# Side-chain changes in a minibinder against an excisionase family protein

The target was an excisionase family DNA-binding protein from Bacteroidota.

Target sequence: MADGRTVQITSFSKEMSTQEAAELLVVSRSHLVKLLEMGKIPYRKVGAHRRVLLEDVRKYEITLRKIRKKTLDKLSREAQEIGLGY

Starting binder sequence: HNLLHELEGMGAGEILDRFFAELEILLKILKKDGSEKSIKKILKIVNIYIKVFERKLKKRPESFRKENQPHLDAMKNFKKFIERALKRVEAQ

Computed backbone of the complex, before any changes:
């Protein structure tokens, strides 16, 4: 039970509401909640509210950027093959 | 049918998530059915995504726009590949 000490020390591990996390990702709150329910971003419940760490939201963004780049690279190669007609 | 209306109600991050979820399906259709009709349909879909995403980015801070410009560029590059495929089919 180091909750008070942890909260004060972990300003770099800021907890945020689902609304705040949604604003960072530029999605609706309902979309953010869907991501949490799918297990894409770790969260904890504090009473009726869900809390997420800023670091976990940032990690999710990094993971998304990597997956999207790989997908685009794959699609660019496949689209090039269609266009070239070898 | 109502893709434009749906996307206009989304944030930029949601639009990206949806685009990438649909993109693999659209490419599979293109590879399996390279008909002029299918290529034109895919091009319309991609154009709607580009139009809405670009408009949403203009409403965001410069740092967000810069971070997401590669996504917009990638959409436009995919559009160019679709346009080349359409030209090949039309030339036949």
């Amino acid at each position: 039970m180091a909750d008070g000490r942890t909260v004060q020390i972990t300003s770099f591990s800021k907890e945020m509401s689902t609304q705040e996390a949604a604003e960072l990702l530029v999605v609706s709150r309902s979309h953010l909640v869907k991501l949490l329910e799918m297990g894409k971003i770790p969260y904890r419940k504090v009473g009726a509210h869900r809390r997420v760490l800023l670091e976990d939201v940032r990690k999710y963004e990094i993971t998304l950027r990597k997956i999207r780049k790989k997908t685009l690279d794959k699609l660019s190669r496949e689209a090039q093959e269609i266009g070239l007609g070898y | 049918h109502n893709l434009l209306h749906e996307l206009e109600g989304m944030g930029a991050g949601e639009i990206l998530d949806r685009f990438f979820a649909e993109l693999e399906i659209l490419l599979k259709i293109l590879k399996k059915d390279g008909s002029e009709k299918s290529i034109k349909k895919i091009l319309k879909i991609v154009n709607i995504y580009i139009k809405v995403f670009e408009r949403k980015l203009k409403k965001r801070p410069e740092s967000f726009r810069k971070e997401n410009q590669p996504h917009l560029d990638a959409m436009k590059n995919f559009k160019k590949f679709i346009e080349r495929a359409l030209k090949r089919v039309e030339a036949q």

All structures and binding outcomes described here were predicted by computation, and none was measured in an assay.

## E14Q+D17T

The mutant E14Q+D17T ranked lower than the starting binder, which remained the working design. In binder helix 2, E14 had rested against target V27 and H31 and hydrogen-bonded to the S28 backbone, while D17 had hydrogen-bonded to target H31 and formed a salt bridge with R68. The mutant could not be placed reliably on the target. Removing the negative charges probably mattered, although their effects were not separated.

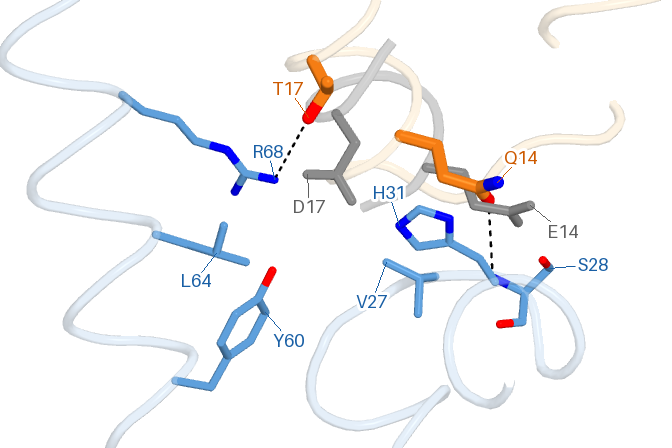
E14Q+D17T near target V27, S28, H31 and R68, with old side chains in gray, new ones in orange and target residues in blue. Each close-up shows one of several predicted models, with close polar atoms joined by dashes; the text counts only contacts that most of the models share.

## A12K+K31S

A12K+K31S was predicted to bind more weakly than the working design. Binder A12 had grazed target V26, and K31, farther along helix 2, had leaned on target I82. Lysine may have crowded the first site, or serine may have been too short for the second, but no dependable model of the complex emerged to distinguish these possibilities.

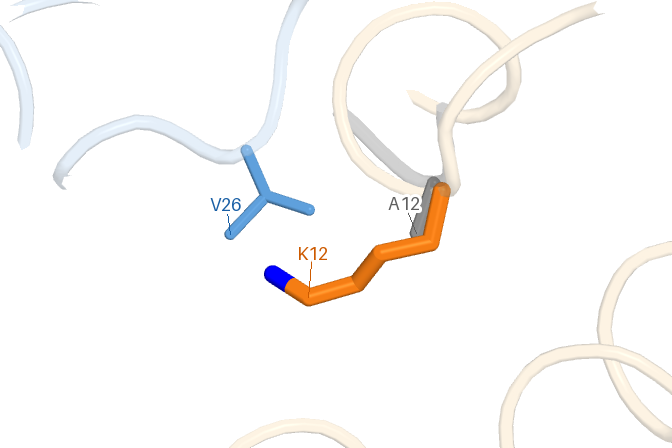
A12K beside target V26.

## G34A

G34A left predicted affinity essentially unchanged and was not kept. Binder G34, in a loop, had no consistent contact with the target. Alanine brushed target L84, while binder L30 lost its contact with target I82 and binder F78 lost its contact with A79. A methyl group at this edge appeared to offer no net gain.

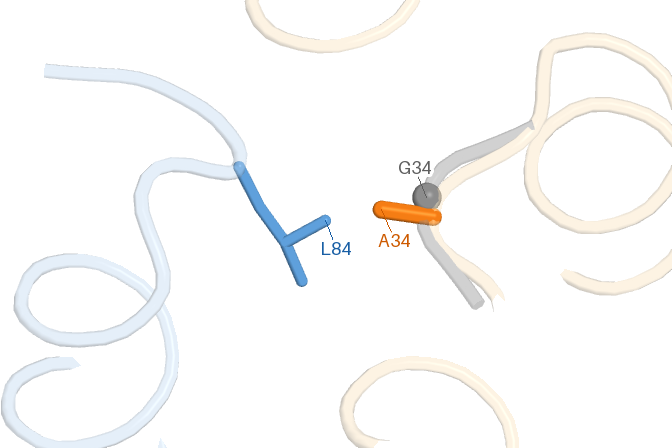
G34A near target L84, with the old binder superimposed on the new pose.

## E67K

E67K ranked about level with the working design, which was retained. In binder helix 4, E67 had lain against target R65 and formed a salt bridge with it. Lysine gave up that pairing and sat near the like charge of target R58, and binder F78 lost contact with target A79. Tolerance of a charge reversal suggested that the bridge contributed little.

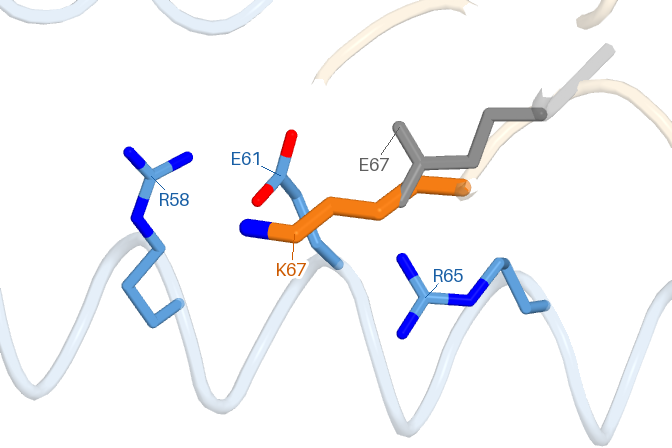
E67K with target R58, E61 and R65.

## D17Q+F20K

Predicted affinity decreased with D17Q+F20K, and the mutant had no well-defined binding pose. Glutamine removed the charge that binder D17 had offered target R68. Lysine replaced a helix 2 ring that had nestled against target R68, T71 and L72, putting a positive charge where it would face arginine and nonpolar surface. Either change could have been responsible.

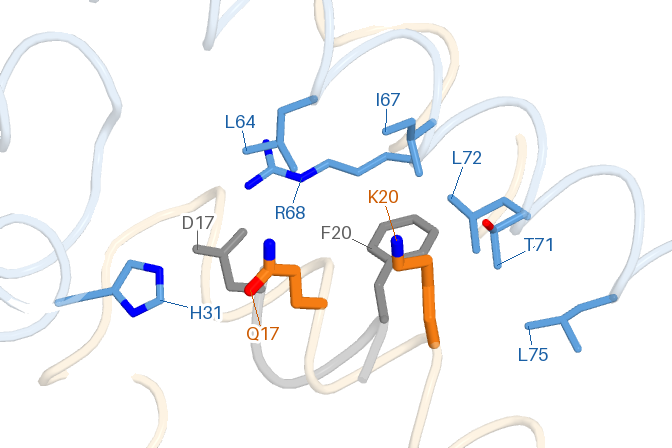
D17Q+F20K with target H31, R68, T71 and L72.

## D17G

D17G was predicted to destabilize the complex. Glycine could supply neither the salt bridge to target R68 nor the side-chain contacts with H31, and it also tends to loosen helices. The binding geometry became uncertain. Since threonine and glutamine had also appeared here in lower-ranking mutants, loss of the carboxylate was a plausible common cause.

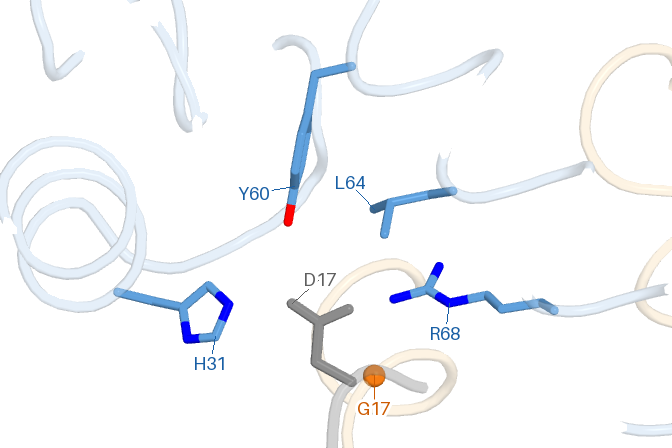
D17G with target H31, Y60, L64 and R68.

## E67Q

E67Q made no appreciable difference to the ranking and was set aside. The neutral amide kept no lasting contact with target R65, while binder A12 gained a backbone hydrogen bond with target V26. Together with E67K, this suggested that the charge at binder position 67 was dispensable.

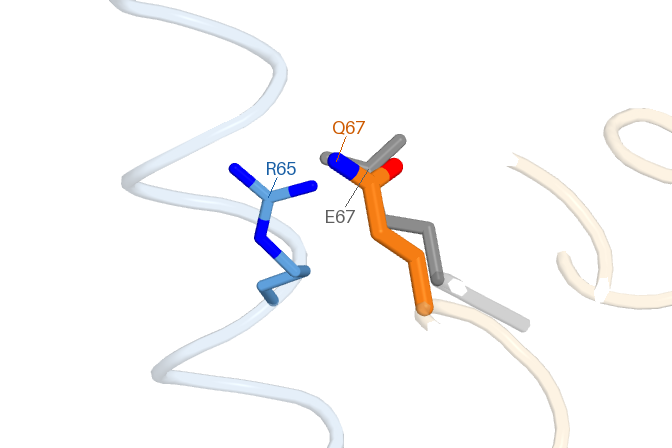
E67Q beside target R65.

## F20L

F20L was predicted to bind more tightly and became the working design. Leucine covered the same target residues as phenylalanine: R68, T71 and L72. Binder G13 gained a backbone hydrogen bond to target R68, and binder R84 reached target G83. Meanwhile, binder D17 lost its hydrogen bond to target H31, and binder H71 lost contact with R68. The smaller hydrophobic side chain may have let helix 2 settle more favorably around the arginine.

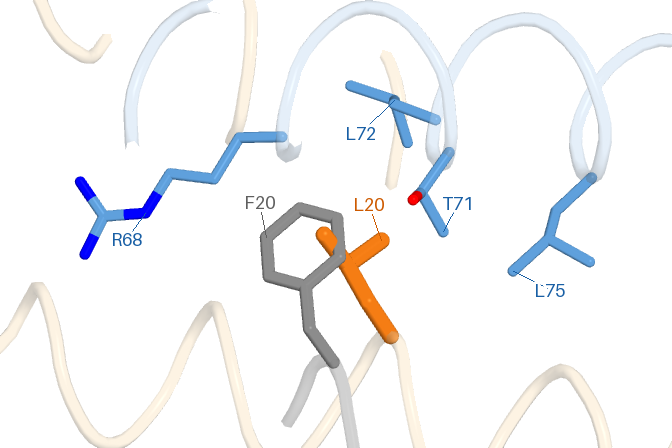
F20L against target R68, T71, L72 and L75.

## E14D+E24D

E14D+E24D was expected to reduce affinity and was not carried forward. Both changes preserved charge but shortened a helix 2 side chain. Binder D14 still touched target V27 and bonded to the S28 backbone, and it added hydrogen bonds to H31 and the V26 backbone, but it lost the packing against H31 and the other hydrogen bond to S28. Binder D24 stayed on target L75 but lost the salt bridge that E24 had made with K74, lying instead near the negatively charged E78. Reach therefore seemed to matter at one or both sites, although aspartate's lower helix propensity could also have contributed.

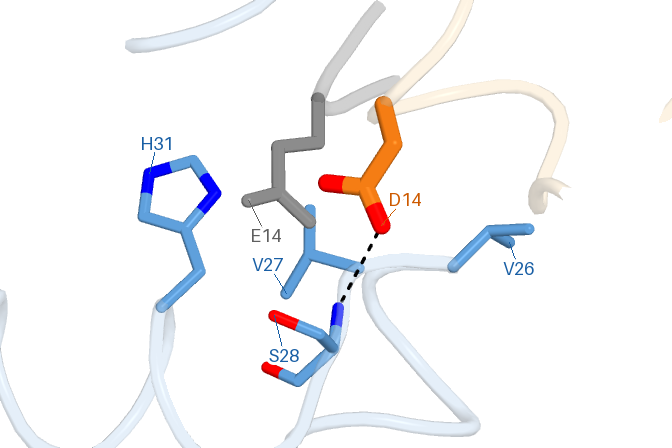
E14D with target V26, V27, S28 and H31.

## N68H

N68H ranked higher and joined F20L in the working design. Binder N68, in helix 4, had made no persistent target contact, and histidine only skimmed target R68. Binder R60 came to rest on target V26, whereas the hydrogen bond from binder G13 to V26 and one from binder E14 to target S28 disappeared. These mixed shifts did not clearly explain the gain.

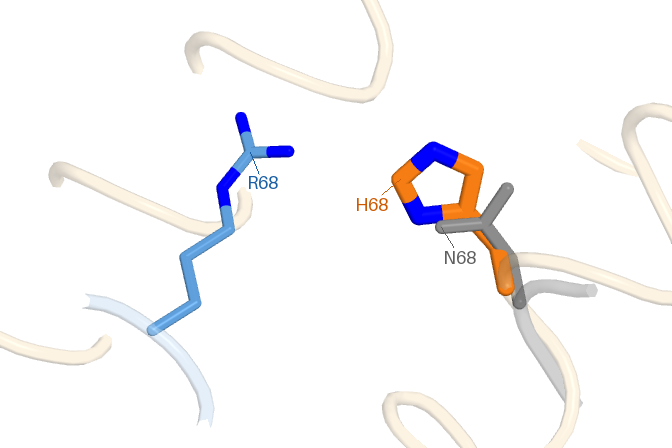
Binder N68H near target R68.

## L23R

With L23R, predicted affinity decreased sharply. Binder L23, in helix 2, had made a hydrophobic contact with target L75, and the mutant yielded no trustworthy pose. Burying a charged group against leucine was probably too costly, even with target E78 nearby as a possible partner.

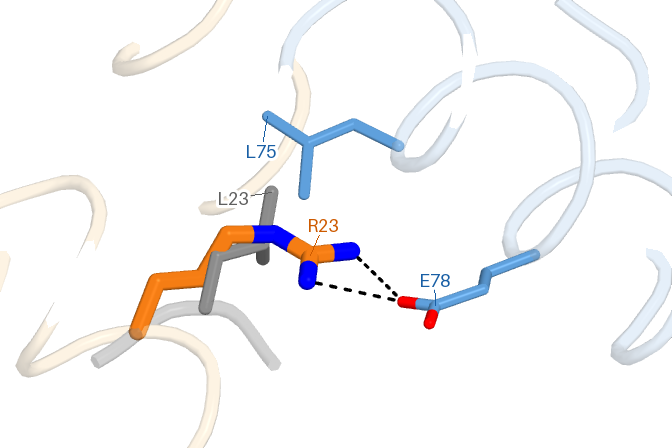
L23R near target L75 and E78.

## L23R+L27I

L23R+L27I also ranked far below the working design. Binder L27, one helical turn beyond L23, had fitted against target L75, A79 and I82. Isoleucine preserved its nonpolar character, but the complex again could not be modelled with confidence. Because L23R alone had caused a large drop, little could be inferred about L27I.

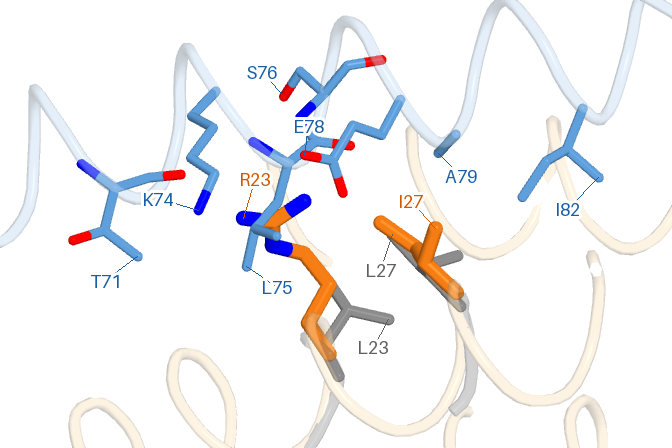
L23R+L27I with target L75, E78, A79 and I82, the mutant superimposed on the earlier design's pose.

## A74V

A74V was predicted to bind more weakly. Binder A74, in helix 4, had only just reached target L72. Valine pressed against it more fully, but binder F78 lost contact with target S76. The branched side chain may have nudged the helix aside or suited its backbone less well, so alanine stayed.

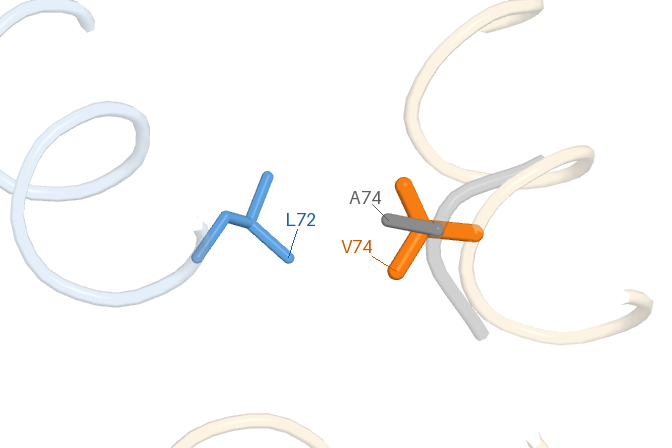
A74V beside target L72.

## L27F

Predicted affinity held steady with L27F, and leucine was retained. The binder's new ring kept the contacts with target L75, A79 and I82 and extended to E78. This patch seemed able to accommodate a larger hydrophobic group without rewarding it.

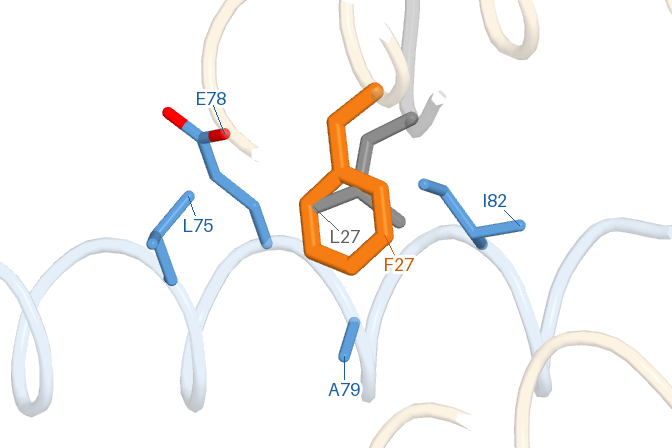
L27F against target L75, E78, A79 and I82.

## E14R

E14R was predicted to destabilize the complex severely, and no convincing bound arrangement was found. Binder E14 had fitted against target V27 and H31 while hydrogen-bonding to the S28 backbone. A carboxylate readily accepts a bond from a backbone amide, whereas the bulkier, positive arginine side chain is a donor. That mismatch probably accounted for much of the loss.

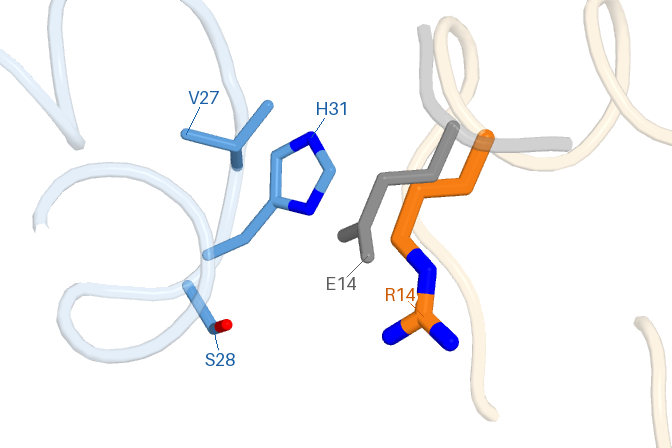
E14R with target V27, S28 and H31.

## G13A+L16V

G13A+L16V was expected to enhance affinity greatly and became the working design. In helix 2, binder A13 kept the backbone hydrogen bond to target R68, regained one with V26 and added packing against that valine. Binder V16 touched target R68 only lightly, where leucine had lain against it. Binder A12 also bonded to the V26 backbone, E14 recovered its hydrogen bond to target S28, and E67 packed against target R65, although binder F78 withdrew from target L75, S76 and A79.

Alanine may have steadied the helix and filled a small gap, while valine may have made room around the arginine. Neither change was tested alone, so the credit belonged to the pair.

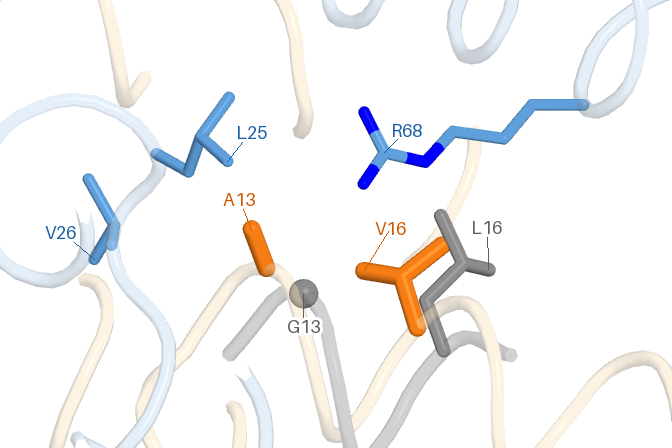
G13A+L16V with target L25, V26 and R68.

## The resulting design

The best design combined G13A+L16V+F20L+N68H. It ranked far higher than the starting binder, and its interface was predicted with confidence.

Final binder sequence: HNLLHELEGMGAAEIVDRFLAELEILLKILKKDGSEKSIKKILKIVNIYIKVFERKLKKRPESFRKEHQPHLDAMKNFKKFIERALKRVEAQ

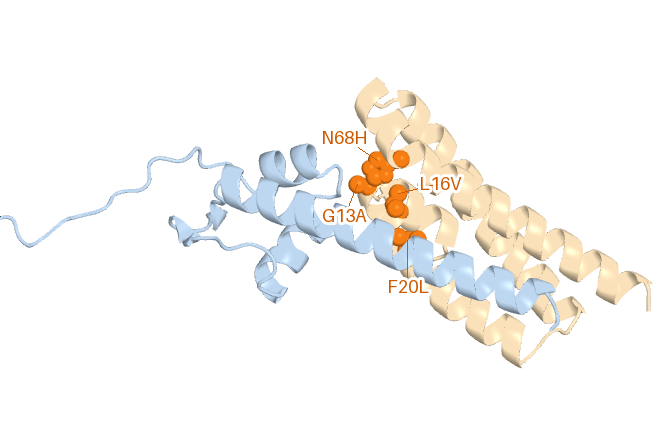
The final complex, with the target in pale blue, the binder in pale orange and side chains that differ from the start as orange spheres.

## What the target wanted from a binder

The predictions favored an interface carried mainly by binder helix 2. At one end, A12 and A13 met the backbone of target V26, with alanine at 13 favored in combination with valine at 16. Glutamate at 14 suited target V27, S28 and H31, and aspartate at 17 paired with target R68.

Farther along, the predictions favored nonpolar side chains: leucine over phenylalanine at binder position 20, leucine at 23 against target L75, and leucine or phenylalanine at 27, facing L75, A79 and I82. Binder E24 reached target K74, although its contribution was never isolated. In helix 4, histidine was preferred to asparagine at 68 and alanine to valine at 74, while the charge at 67 mattered little.

The changes most clearly disfavored were arginine at binder position 14 or 23, followed by glycine at 17 and valine at 74. Shortening E14 and E24 together also lowered predicted affinity, and extra bulk at 27 or 34 brought no predicted benefit.